# Designing a minibinder against translation initiation factor IF-1

The starting design is a helical minibinder of 92 residues that rests against translation initiation factor IF-1 mainly through its third helix. All structures and binding effects described here are computed, and none is measured.

Target sequence: MIETSGVIEKEQGNGFYLVTLEQPEGHQCLCRAAGKLTKFRIKLLAGDKVLVEISPYDLTRGRITYRERNAGAGGGRGGPKSSGNRPGGPRRK

Starting design: SREARLARKIAVVVRKTRAAIRRVEALIRRPSVSPGLVAKARDVMRRARGQERKLLRAQRRGRPYAEVKSHYNQLYLLLLMLERIRSEAEAQ

Along helix 3, binder N73 and L77 lie against target P24 and H27, while binder Q74, L77, L78 and M81 gather around target L59. Binder L80 and M81 meet target I2. Hydrogen bonds join binder Y76 to target Q23, and binder K69 and R84 to the backbone of target E25 and M1, respectively. From helix 2, binder R47 bonds to the backbone of target P56.

Each candidate is made from the current lead, initially this design, and compared with it.

## 1. What does L80M do to the starting design?

Prediction: The mutation is expected to enhance affinity, and this candidate becomes the current lead. Leucine and methionine both rest against target I2, so the contacts alone do not explain the gain. The longer, more flexible methionine may fit that nonpolar side chain more closely.

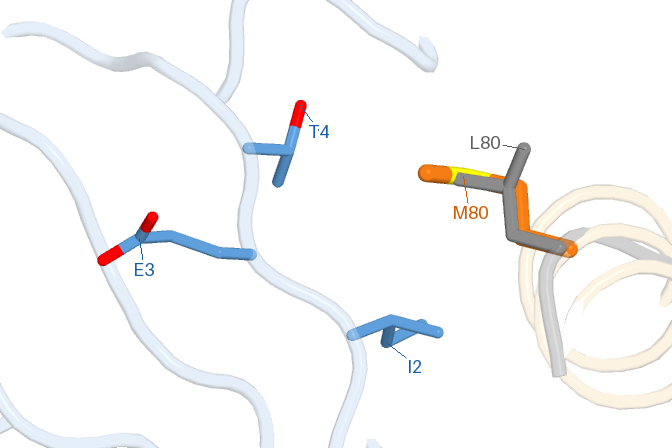
Binder mutation L80M beside target I2, E3 and T4, with the old side chain gray, the new one orange and target residues blue. These views use one predicted model apiece and draw its polar contacts as dashes; a bond that most other predictions lack is treated as absent in the text.

## 2. How does R84I fare?

Prediction: It is predicted to impair binding, so R84 stays. Arginine donates a hydrogen bond to the backbone of target M1, whereas isoleucine offers only nonpolar contact with target M1 and I2. A branched hydrophobic residue may be a poor neighbour for the polar backbone at the start of the target chain.

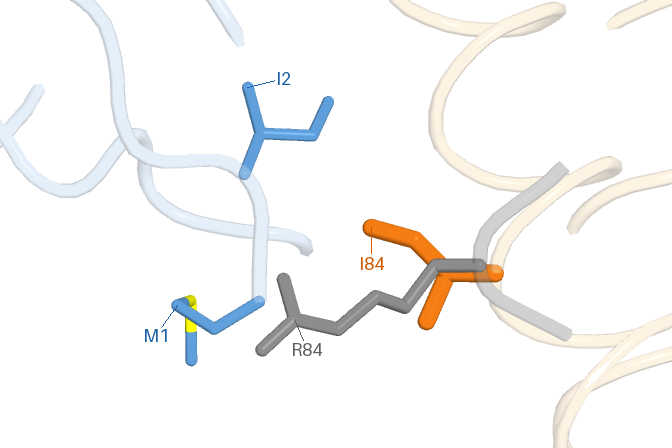
Binder mutation R84I beside target M1 and I2.

## 3. What about R84N at the same position?

Prediction: The score is essentially unchanged, and the current lead keeps R84. The short asparagine loses the hydrogen bond and only grazes target M1 and I2. Losing that bond is therefore unlikely to explain the isoleucine result by itself, and polarity may matter more.

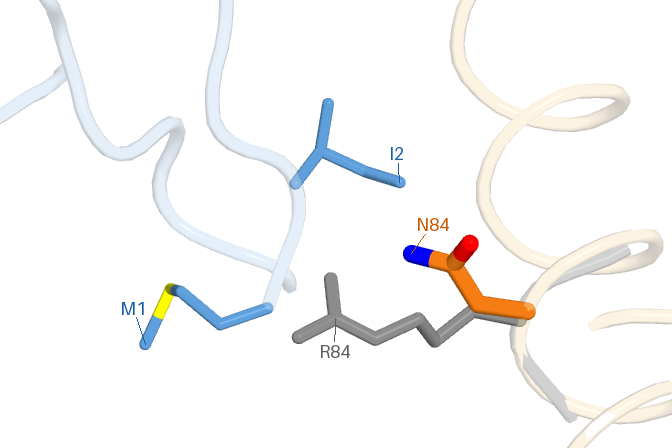
Binder mutation R84N with target M1 and I2.

## 4. What happens with N73L?

Prediction: The modelled interface deteriorates sharply, and the mutation is dropped. Binder N73 sits against target P24 and H27, but with leucine there the binder cannot be placed reliably. Perhaps this spot needs a compact polar amide, although no dependable structure is available to show why.

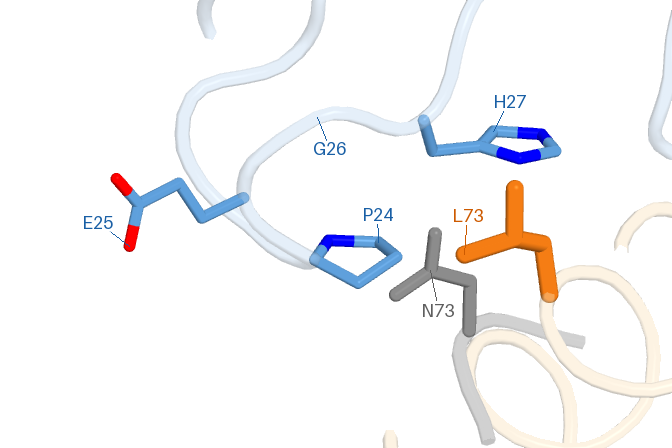
Binder mutation N73L near target P24, E25, G26 and H27.

## 5. What is the combined effect of E52L/R84Q?

Prediction: The predicted effect is neutral, and neither mutation is kept. Binder position 52, on helix 2, makes no lasting target contact as either residue. Binder Q84 preserves the hydrogen bond to the backbone of target M1 and also touches target I2. This fits a preference for polar residues at 84, though the pair does not isolate that mutation.

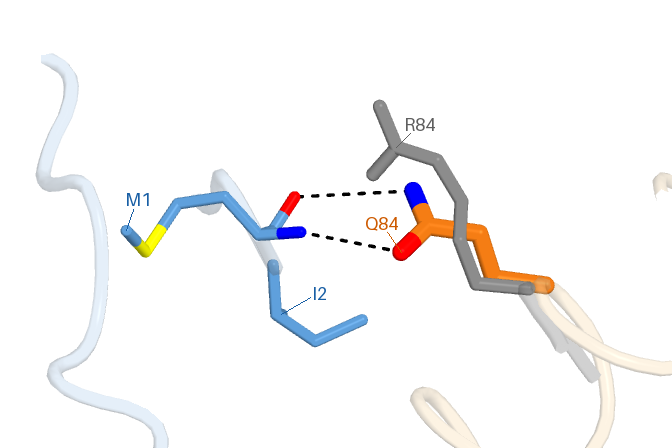
Binder mutation R84Q beside target M1 and I2.

## 6. How does the design respond to M81Q?

Prediction: This candidate is far inferior by the score, so M81 remains. In the current lead, the methionine lies against target I2 and P56, while the glutamine variant yields no trustworthy bound arrangement. The two side chains are similar in length, which suggests that the cost comes from putting a polar amide among nonpolar groups.

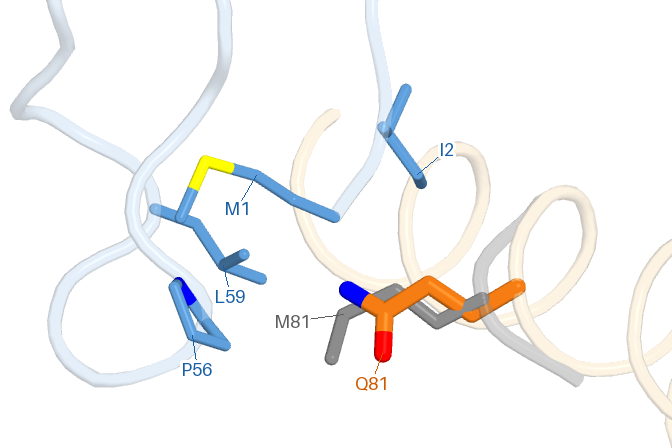
Binder mutation M81Q among target M1, I2, P56 and L59.

## 7. What does Q74K change?

Prediction: The predicted effect is positive, and K74 joins M80 in the current lead. Both glutamine and lysine lean on target L59. Lysine's longer hydrocarbon stem may cover that leucine better while its charged tip stays in water, but no new contact accounts for the gain.

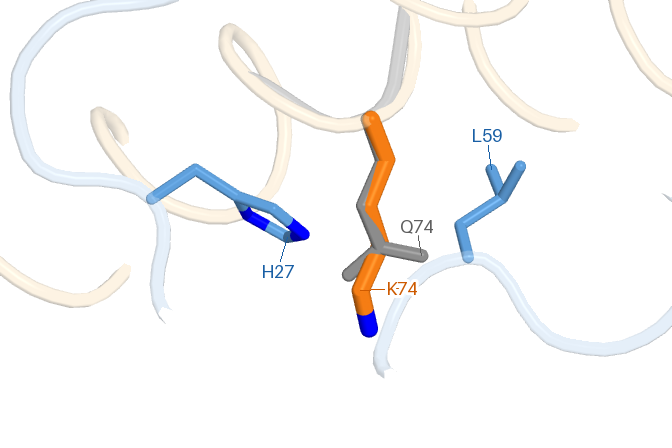
Binder mutation Q74K near target H27 and L59.

## 8. How does L78M compare?

Prediction: Expected affinity stays about the same, and L78 is retained. Either side chain makes contact with target L59, so this helix 3 position seems to accept both nonpolar shapes.

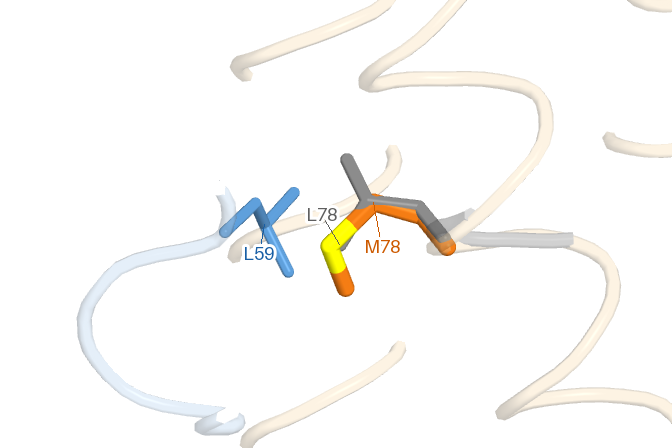
Binder mutation L78M beside target L59.

## 9. What follows from L77Y/M81V?

Prediction: The pair is predicted to impair binding severely and is set aside. In the current lead, binder L77 touches target I2, P24, H27 and L59, and binder M81 touches target I2, P56 and L59. With both replaced, the binder's placement becomes uncertain. Tyrosine might crowd the interface and valine might leave a gap, but this candidate cannot separate their effects.

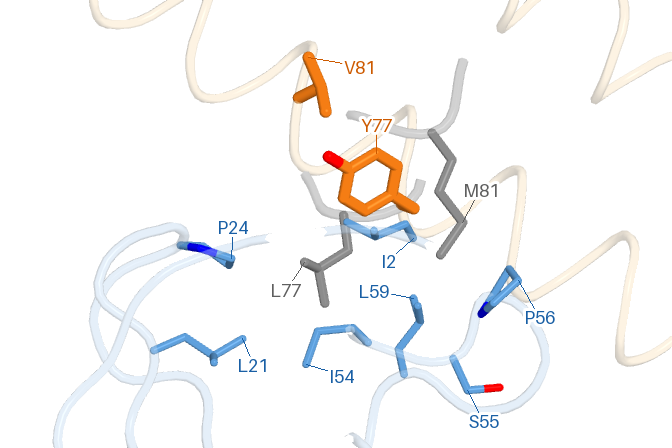
Binder mutations L77Y/M81V with target I2, L21, P24, I54, S55, P56 and L59.

## 10. What does L77Y do alone?

Prediction: It is expected to reduce affinity greatly, so L77 stays. Leucine's contacts with target I2, P24, H27 and L59 again give way to an unreliable model of the complex. A large ring with a polar hydroxyl probably does not fit this central site. L77Y is thus enough for a large predicted loss, while the effect of M81V alone remains unknown.

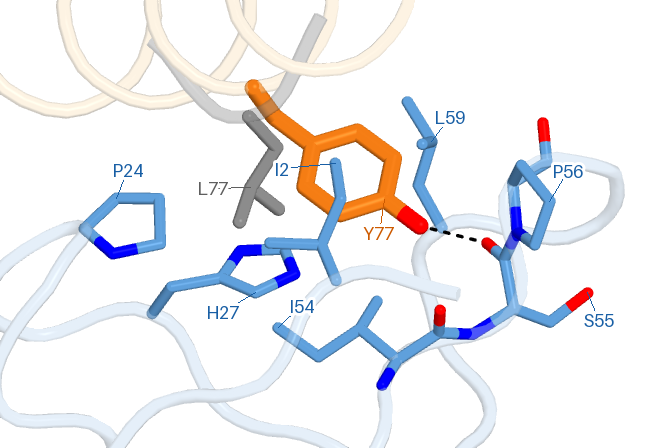
Binder mutation L77Y with target I2, P24, H27, I54, S55, P56 and L59.

## 11. What happens when helix 2 carries K40E/R47I?

Prediction: The modelled interface improves greatly, and both mutations enter the current lead. Binder K40 has no stable target contact, but E40 hydrogen-bonds to the backbone of target M1. Binder I47 gives up arginine's bond to the backbone of target P56 and instead lies against target P56 and Y57, whose rings plausibly suit a nonpolar partner.

Other contacts shift too. Binder D43 now touches target Y57 and hydrogen-bonds to it, binder V44 meets target P56, and binder L77 loses contact with target I2. The gain probably reflects this broader engagement of helix 2, but it cannot be assigned to either mutation alone.

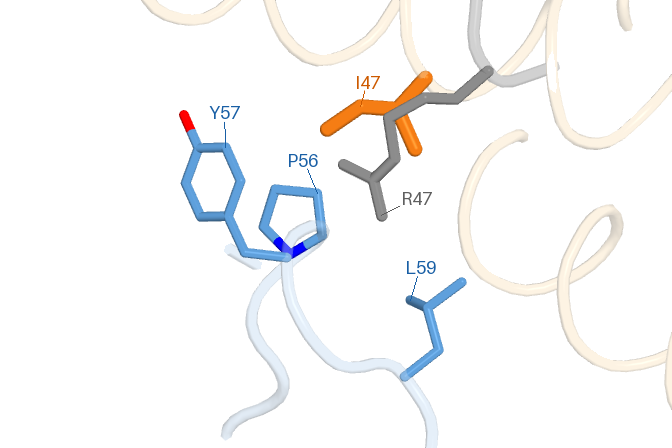
Binder mutation R47I beside target P56, Y57 and L59.

## 12. What is the effect of Y76E?

Prediction: Little change in binding is predicted, and Y76 is kept. On helix 3, the tyrosine covers target Q23 and P24, whereas glutamate reaches only P24. The aromatic ring and its contact with Q23 appear to add little.

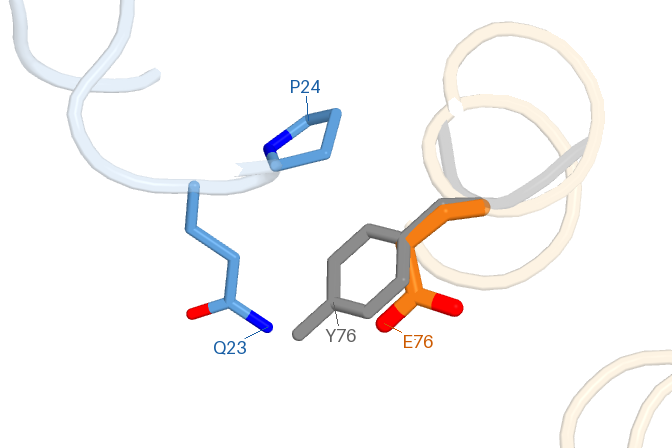
Binder mutation Y76E near target Q23 and P24.

## 13. And the opposite charge, Y76R?

Prediction: This candidate is level with the current lead by the score and is not adopted. Arginine keeps the contact with target P24 and hydrogen-bonds to target Q23, which tyrosine only touches in the current lead. Competition from water may leave that bond with little net value.

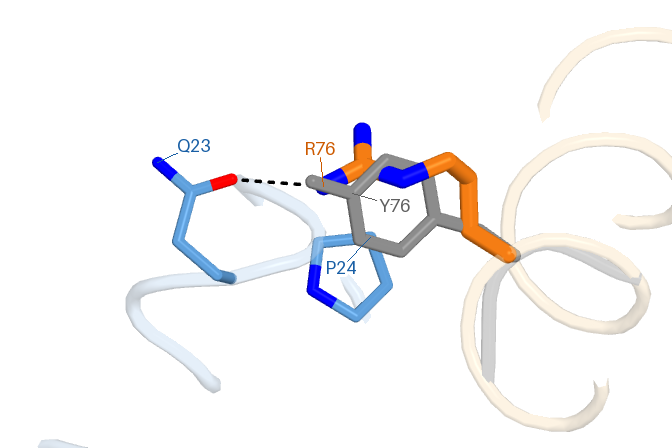
Binder mutation Y76R near target Q23 and P24.

## 14. How does K69I fare?

Prediction: Modelled binding holds roughly steady, and K69 stays. The lysine hydrogen-bonds to the backbone of target E25, while isoleucine makes no persistent contact. That bond therefore seems dispensable.

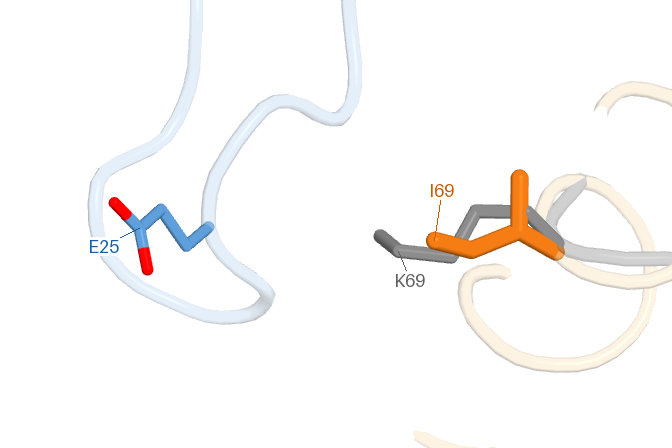
Binder mutation K69I with target E25.

## 15. What does R46Y do?

Prediction: No appreciable shift in affinity is expected, so R46 remains. This helix 2 arginine only brushes target Y57, and tyrosine finds no consistent partner. The position probably lies too far toward the edge of the interface for a ring to contribute.

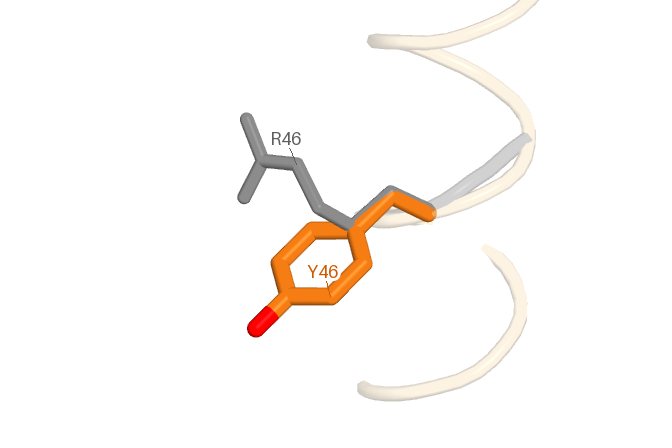
Binder mutation R46Y, with no target residue close enough to be drawn.

## 16. How does R46E/K69A compare?

Prediction: The pair is about equal to the current lead by the score, and neither mutation is carried forward. Binder E46 loses the faint contact with target Y57, and binder A69 loses the hydrogen bond to target E25. Neither settles against the target, and the result agrees with the tolerance seen for R46Y and K69I.

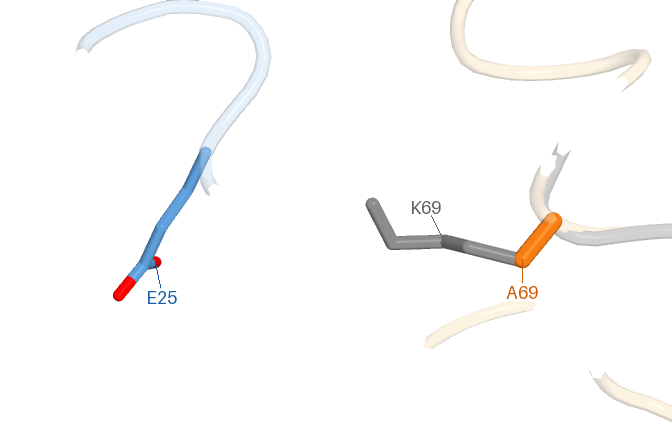
Binder mutation K69A with target E25.

## Which design ranks highest?

Candidate 11, which carries K40E/R47I/Q74K/L80M, is the best overall. It is far superior to the starting design by the score, and its interface is predicted with confidence.

Final design: SREARLARKIAVVVRKTRAAIRRVEALIRRPSVSPGLVAEARDVMRIARGQERKLLRAQRRGRPYAEVKSHYNKLYLLLMMLERIRSEAEAQ

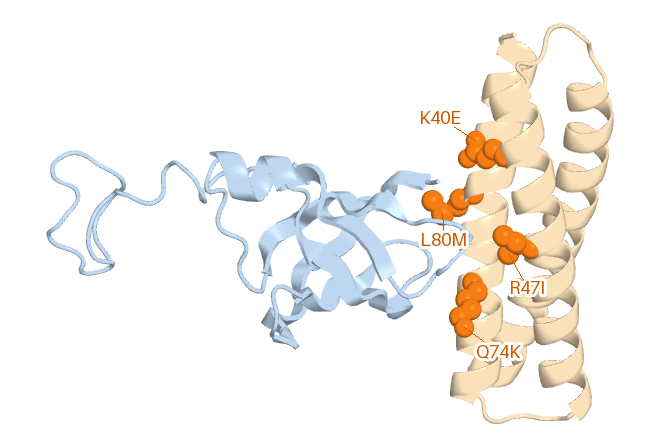
The whole final complex, with the target pale blue, the binder pale orange and side chains that differ from the start as orange spheres.

## What does this target want from a binder?

The predictions favor a nonpolar core on helix 3. In the final design, binder L77 meets target L21, P24, H27, I54 and L59, and binder M81 meets target M1, I2, I54, S55 and P56. Around that core, they favor asparagine at binder position 73, methionine at 80 against target I2, and lysine at 74 against target L59. Leucine or methionine serves at 78, and a polar side chain appears to suit 84.

They also favor bringing helix 2 onto the target. Binder E40 and I47, tested only together, engage target M1 and the P56–Y57 loop, supported by binder D43 and V44. Binder positions 46, 69 and 76 tolerate the substitutions tried, even when a hydrogen bond is gained or lost.

The modelled results argue most strongly against a bulky tyrosine at binder position 77, a polar glutamine at 81 and a nonpolar leucine at 73, and less strongly against isoleucine at 84.